A helical minibinder against a YopX domain protein

A surface crowded with carboxylates poses a problem of balance: a binder that covers its nonpolar groups must also compensate the neighbouring charges for the water they lose. This site, on a YopX protein domain-containing protein from Listeriaceae, consisted largely of strands in which acidic and hydrophobic side chains lay close together.

Target sequence: MEIKVQKKLASGQVRFESDFGTCEGIWNDDEPESNRKYTVEIEIPEDLTAARLAESDEKHCILETTEDALVHIVGQLEDYEEDGFAVLRLEDSIICFNTQYDEQIEALHGKFIEFEVERIHLSKVGI

Starting minibinder, 71 residues: NDAARKRAFRRLFRVIYRHMKKDRGKTPEAYEQFREVRQAVADADFERAIELALEYFPELREEILEFRRSQ

Predicted starting complex, target first:
């Protein structure tokens, strides 16, 4: 995912922009430069349950920090496996995450889904 | 710590998934092989996960070895 770091925040966090919105996340590498573009991978550091996922009414992908300091995510559930492994598609980007397997999540396969997480991690792709 | 290593292996999973989606994503065998790699990581058997990835996805050898060196 291509991002532009807007500014550094406390506790190793950054505020960044992408094609999907303005978001905050934990930067896993050497300190970034403000107003610089990076290619990053997004990590969701928790396993999700069916109760946290819903079919989205949105027609476009979203990655943004809410007023309640949660990360709101909208993308297509491109793949879902029996071990709870999931792949979220945001255009040319993917986010791999884990779930507790549930048939309710399987029913969302191929659809736009939405959920909120407390935090995401960013790692640079290749230096 | 095992949790941090498990998270780091998601980079390898993205590499394998993108490859499968492009070249092999239609075969039940490739999906089963990828599942075995994920299971080895879930069991914290990280050496086995690398060995399985090299065995099942030899066309990704350079990417898998680069990932291993970064760990």
């Amino acid at each position: 995912m291509e991002i532009k770091v807007q500014k550094k925040l406390a506790s190793g966090q950054v505020r960044f922009e992408s094609d999907f919105g303005t978001c905050e996340g934990i930067w896993n590498d050497d300190e970034p430069e403000s107003n610089r573009k990076y290619t990053v991978e997004i990590e969701i550091p928790e396993d999700l349950t069916a109760a946290r996922l819903a079919e989205s009414d949105e027609k476009h992908c979203i990655l943004e920090t809410t007023e309640d300091a949660l990360v709101h995510i909208v993308g297509q559930l491109e793949d879902y496996e029996e071990d709870g492994f999931a792949v979220l598609r945001l255009e040319d980007s993917i986010i791999c995450f884990n779930t507790q397997y549930d048939e309710q999540i399987e029913a969302l396969h191929g659809k736009f889904i939405e959920f909120e997480v407390e935090r995401i991690h960013l790692s640079k792709v290749g230096i | 710590n095992d949790a941090a290593r498990k998270r780091a292996f998601r980079r390898l999973f993205r590499v394998i998934y993108r490859h499968m989606k492009k070249d092999r994503g239609k075969t039940p065998e490739a999906y089963e092989q990828f599942r075995e790699v994920r299971q080895a990581v879930a069991d914290a058997d990280f050496e086995r996960a690398i060995e399985l990835a090299l065995e099942y996805f030899p066309e990704l050898r350079e990417e898998i070895l680069e990932f291993r060196r970064s760990q």

The binder's first helix ran from target Glu43 and Pro45 across Ile94 and Val87 to Glu78, while its second helix met Asp79, Glu81, Asp83 and Phe85. All structures and binding changes described here were computational predictions, not experimental observations. Each round began from the best design so far, and mutations were carried forward only where stated.

Round 1. Engineered into the starting design, arginine 7 to proline and phenylalanine 34 to tyrosine greatly loosened predicted binding. Arg7 had rested against target Glu43 and Pro45, and Phe34 against Phe85; the variant could not be placed reliably. Proline may have distorted the first helix, but the added hydroxyl could also have contributed.

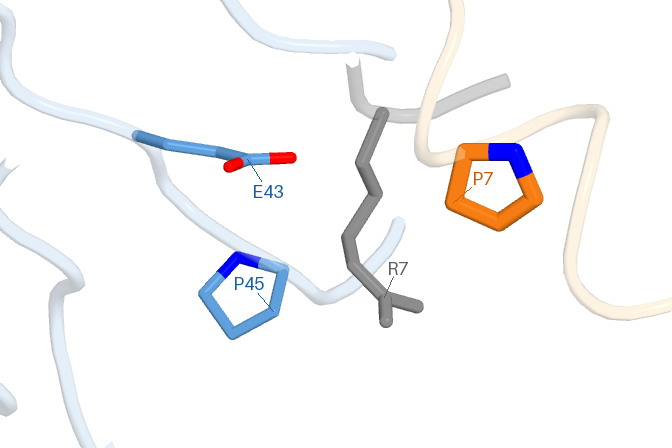
Arginine 7 to proline beside target Glu43 and Pro45, with the old side chain gray, the new one orange and target residues blue. These views use one predicted model apiece and draw its polar contacts as dashes; the discussion ignores those that don't recur across predictions.

Round 2. Arginine 10 to glycine and arginine 14 to glutamine gave a binder predicted to be about on par with the start. Salt bridges to target Glu43 and Glu41 disappeared, as did hydrogen bonds to the target backbone. Gln14 still lay against Glu41 and Ile94, and binder Tyr17 gained a hydrogen bond to Asp79. The two mutations may have had offsetting effects.

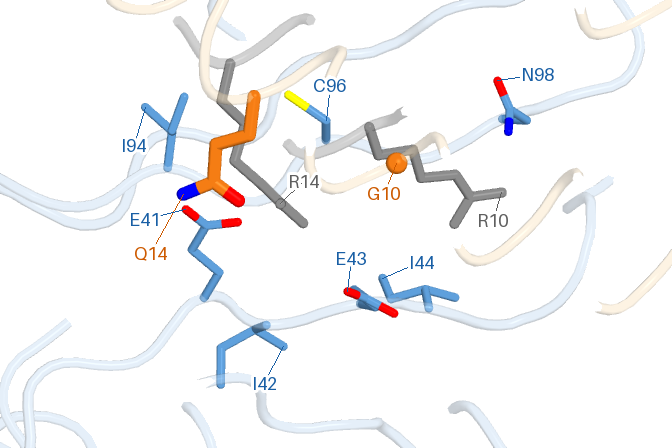
Arginine 10 to glycine and arginine 14 to glutamine, with target Glu41, Glu43 and Ile94.

Round 3. With the start as baseline, arginine 14 to valine and arginine 38 to histidine sharply lowered computed affinity. The arginines had paired with target Glu41 and Asp83, respectively, and no dependable complex emerged without them. Both replacements probably lacked the reach and charge for those pairings.

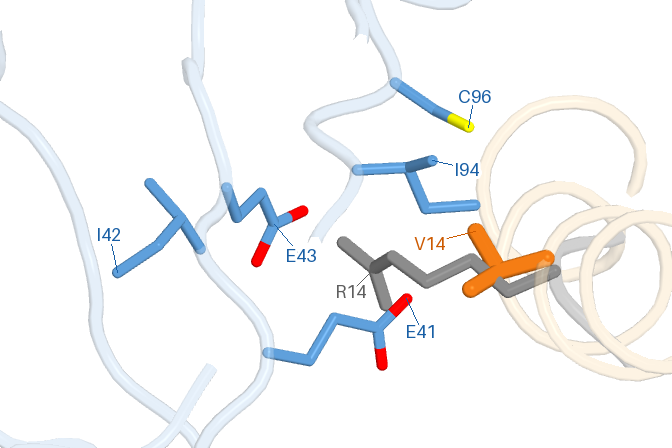
Arginine 14 to valine, with target Glu41, Ile42, Ile94 and Cys96.

Round 4. The complex bearing tyrosine 17 to glutamate and arginine 18 to phenylalanine was predicted to be far looser than the starting one. Tyr17 had hydrogen-bonded to target Glu78 and covered Val87 and Ile94, the latter shared with Arg18. The new arrangement was uncertain, but a carboxylate near Glu78 and Asp79 would plausibly be repelled.

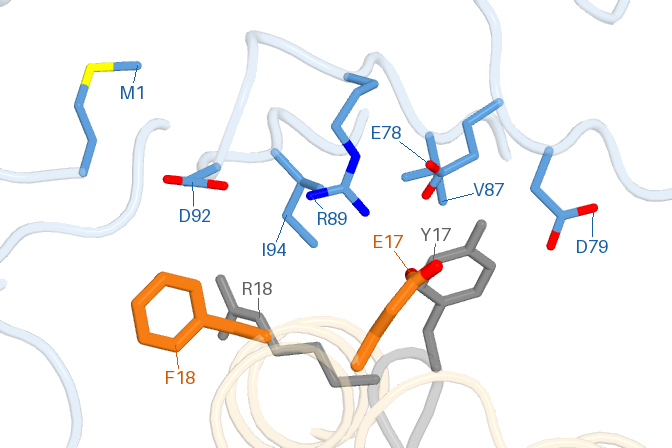
Tyrosine 17 to glutamate and arginine 18 to phenylalanine, with target Glu78, Asp79, Arg89 and Ile94.

Round 5. The variant with lysine 21 to methionine and arginine 38 to leucine behaved in the model as a severely compromised binder. Lys21 had touched target Glu78, while Arg38 had paired with Asp83 and leaned on Phe85. No trustworthy binding geometry remained, perhaps because two positive charges facing acidic residues were gone.

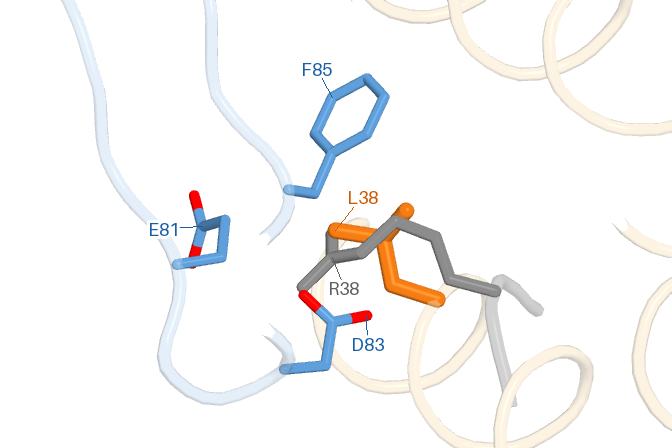
Arginine 38 to leucine, with target Glu81, Asp83 and Phe85.

Round 6. Set against the start, arginine 7 to leucine with arginine 18 to glutamate showed far superior predicted binding. Leu7 retained contact with target Glu43 and Pro45. Glu18 stayed against Ile94 and formed a salt bridge with target Arg89, plausibly turning repulsion into attraction. The gain came despite losses elsewhere, including the bridge from binder Arg10 to Glu43, and could not be assigned to either mutation alone. Both were carried forward.

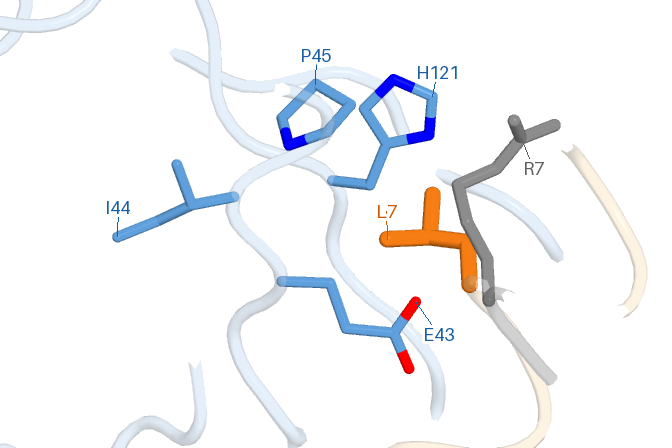
Arginine 7 to leucine, with target Glu43, Pro45 and His121.

Round 7. Introduced into this new best design, tyrosine 17 to methionine and phenylalanine 34 to isoleucine greatly weakened modelled binding. The rings had covered target Val87, Ile94 and Phe85, and the variant found no convincing position. Hydrophobicity alone apparently could not replace their shape or the tyrosine's hydrogen bond.

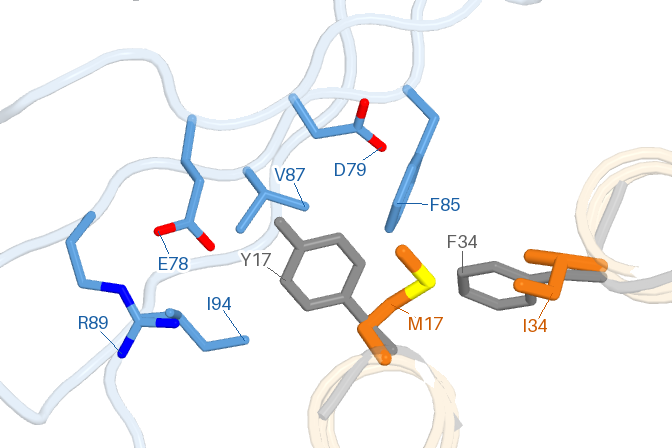
Tyrosine 17 to methionine and phenylalanine 34 to isoleucine, overlaid on the earlier pose, with target Glu78, Phe85 and Val87.

Round 8. Leucine 7 to phenylalanine gave a predicted poorer binder than the best design so far. The ring kept leucine's contacts with target Glu43 and Pro45 and added Ile44, so the contacts alone did not explain the decline.

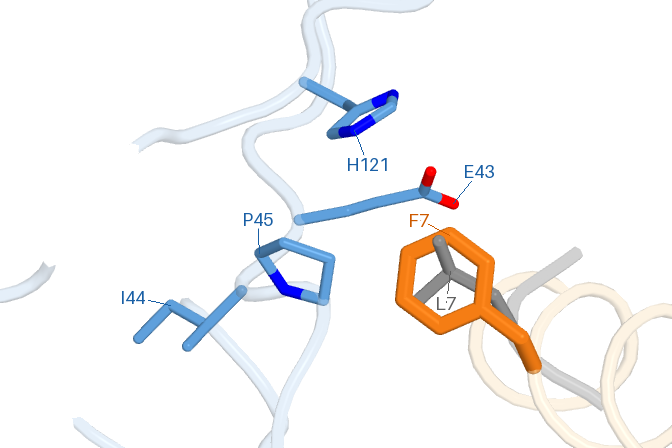
Leucine 7 to phenylalanine, with target Glu43, Ile44 and Pro45.

Round 9. Valine 37 to isoleucine kept computed affinity near that of the best design so far. Neither side chain, on the second helix, made lasting contact with the target, which probably explained the indifference. Valine stayed.

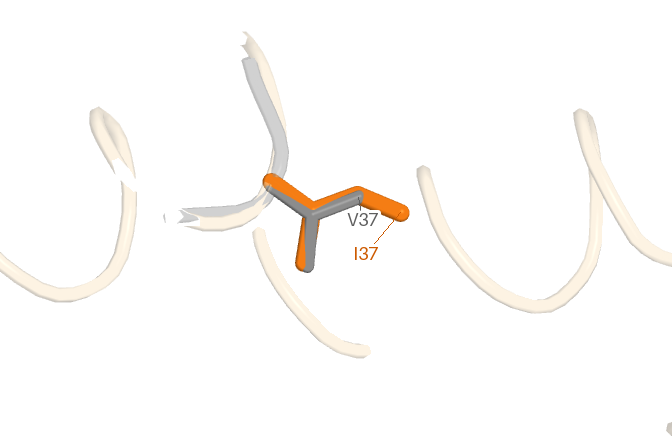
Valine 37 to isoleucine, with no target residue near enough to draw.

Round 10. The complex bearing arginine 10 to glycine was predicted to be tighter than that of the best design so far. In that design, Arg10 had engaged target Asp47, Phe97 and the Ile44 backbone; glycine only grazed Glu43. However, binder Arg14 gained a hydrogen bond to the Ile42 backbone, suggesting that removing bulk let the helix settle more favorably. Gly10 was carried forward.

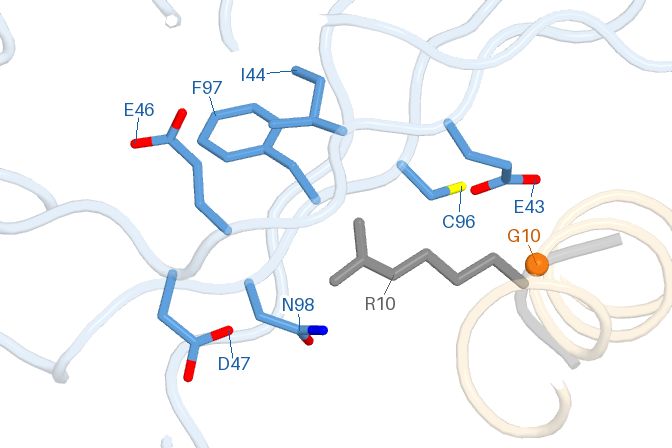
Arginine 10 to glycine, with target Glu43, Ile44, Asp47 and Phe97.

Round 11. On the Gly10 background, the leucine 7 to phenylalanine variant behaved as a weaker binder in the model. Leucine had fitted against target Glu43, Pro45 and His121, whereas the ring met Pro45 and Glu46. Binder Arg14 lost its bonds to Ile42 and Glu43, as though the larger group had displaced the helix.

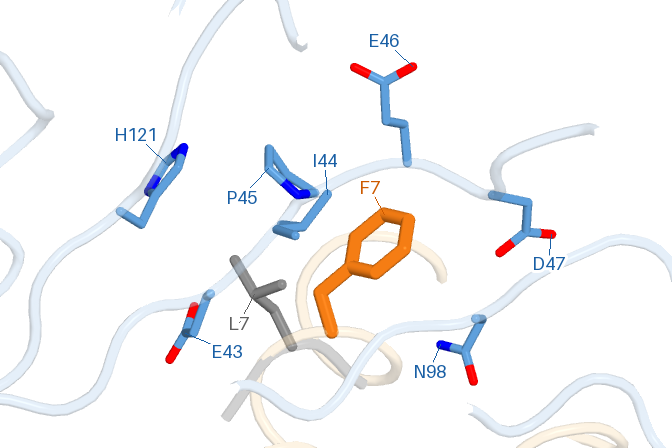
Leucine 7 to phenylalanine, with target Glu43, Pro45, Glu46 and His121.

Round 12. Set against the best design so far, tyrosine 17 to isoleucine with glutamate 18 to glutamine showed far inferior predicted binding. Ile17 lost the hydrogen bond to target Glu78 and merely brushed Val87 and Ile94. Neutral Gln18 still touched Ile94 but gave up the Arg89 salt bridge. A new pairing of binder Lys21 with Asp79 evidently did not compensate.

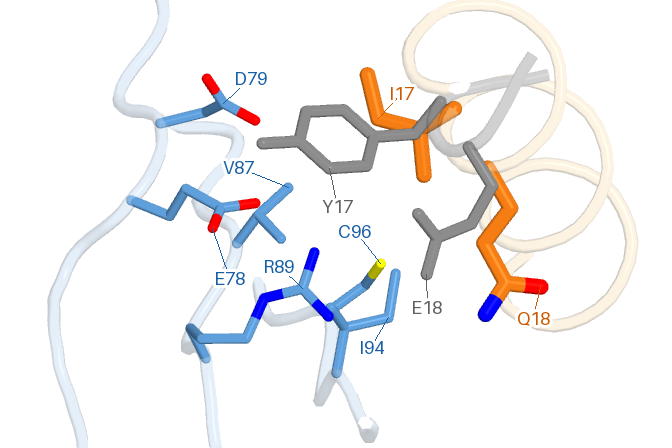
Tyrosine 17 to isoleucine and glutamate 18 to glutamine, with target Glu78, Val87, Arg89 and Ile94.

Round 13. Engineered into the best design so far, the glycine 10 to serine mutation loosened predicted binding. Serine made only glancing contact with target Glu43 and Cys96, while binder Arg11 lost its bridge to Glu41 and Arg14 its bonds to Ile42 and Glu43. Even a small side chain here seemed to disturb its neighbours.

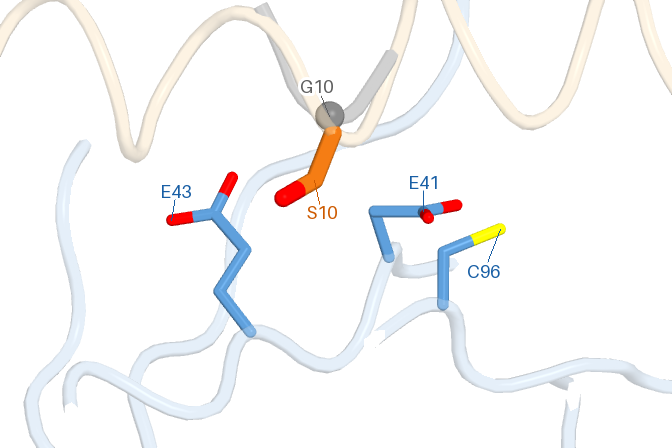
Glycine 10 to serine, with target Glu41, Glu43 and Cys96.

Round 14. Leucine 7 to phenylalanine and histidine 19 to phenylalanine gave a binder expected to be much poorer than the best design so far. Phe7 again exchanged target Glu43 and His121 for Glu46, and binder Arg11 and Arg14 lost salt bridges. Position 19 had no stable target contact before or after, leaving its contribution unexplained.

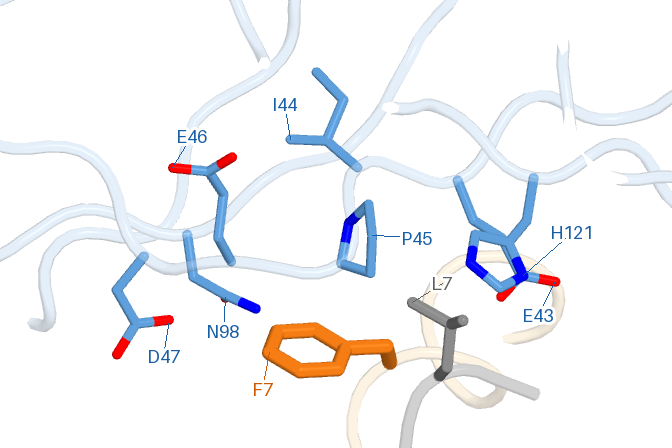
Leucine 7 to phenylalanine, with target Glu43, Pro45, Glu46 and His121.

Round 15. Against the same baseline, tyrosine 17 to glutamate and phenylalanine 34 to tyrosine steeply lowered computed affinity. Tyr17 had spanned target Glu78, Val87 and Ile94, and Phe34 had met Phe85; the new contacts could not be established. Both mutations put greater polarity against hydrophobic surface, a possible cause.

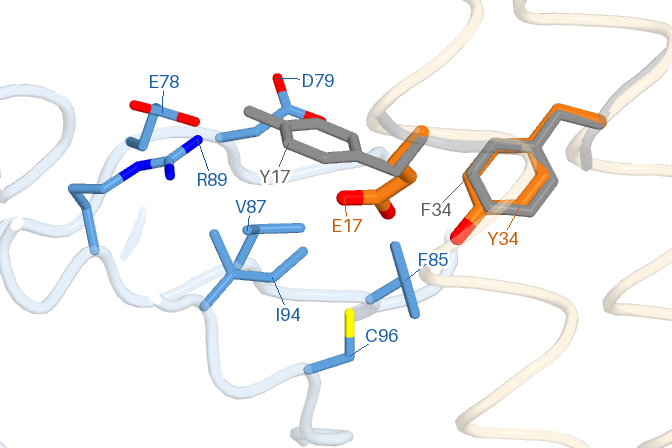
Tyrosine 17 to glutamate and phenylalanine 34 to tyrosine, overlaid on the earlier pose, with target Glu78, Phe85 and Ile94.

Round 16. The complex bearing leucine 7 to glutamine and phenylalanine 13 to tyrosine was modelled as far looser than that of the best design so far. Gln7 kept only target Pro45, whereas Tyr13 preserved the contact with Phe85. Binder Arg11 and Arg14 lost hydrogen bonds to the target backbone. Poorer packing at position 7, the new hydroxyl, or both could have been responsible.

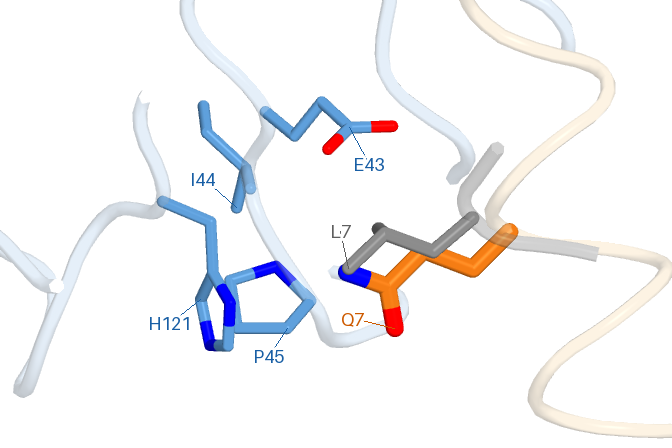
Leucine 7 to glutamine, with target Glu43, Pro45 and His121.

Round 17. The variant with lysine 26 to methionine and tyrosine 31 to lysine behaved in the model as an improved binder. On the second helix, Tyr31 had only skimmed target Glu81, but Lys31 formed salt bridges with both Asp79 and Glu81. Met26, in a loop, lightly touched Asp79 where lysine had made no lasting contact. Charge pairing offered a plausible explanation, although neither mutation was tested alone. Both were kept.

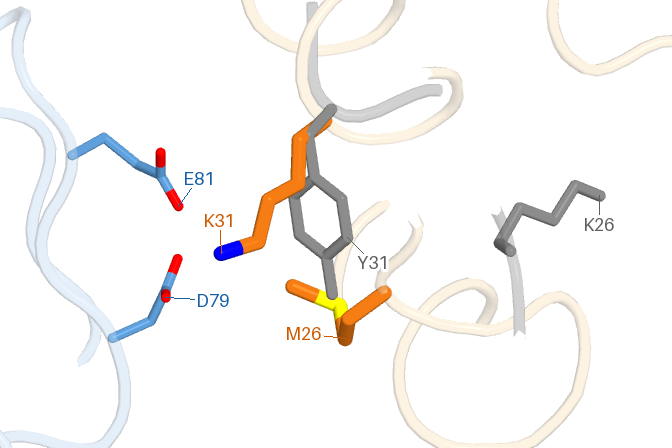
Tyrosine 31 to lysine and lysine 26 to methionine, with target Asp79 and Glu81.

The best design overall combined Leu7, Gly10, Glu18, Met26 and Lys31, and was predicted to bind far better than the start, with a confidently modelled interface.

Final sequence: NDAARKLAFGRLFRVIYEHMKKDRGMTPEAKEQFREVRQAVADADFERAIELALEYFPELREEILEFRRSQ

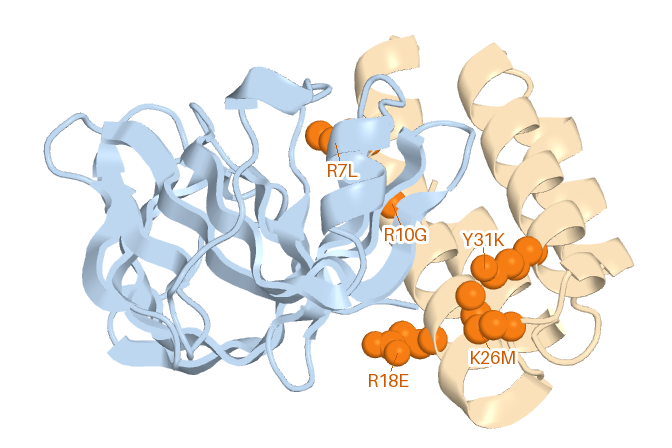
The final complex, with the target pale blue, the binder pale orange and side chains differing from the start as orange spheres.

For this target, the predictions favored an aromatic centre surrounded by locally matched charges. Binder Phe13 and Phe34 met target Phe85, while binder Tyr17 covered Val87 and Ile94 and hydrogen-bonded to Glu78. Positive binder residues answered the target's acids: Arg11 and Arg14 around Glu41 and Glu43, Lys31 at Asp79 and Glu81, Arg38 at Asp83, and Lys21 beside Glu78. Position 18, facing target Arg89, was acidic in the best designs.

The clearest single-position preferences concerned size: leucine over phenylalanine at position 7, and glycine over serine or arginine at position 10. From paired mutations only, the predictions also argued against proline or glutamine at position 7 and against replacing Tyr17, Phe34 or Arg38.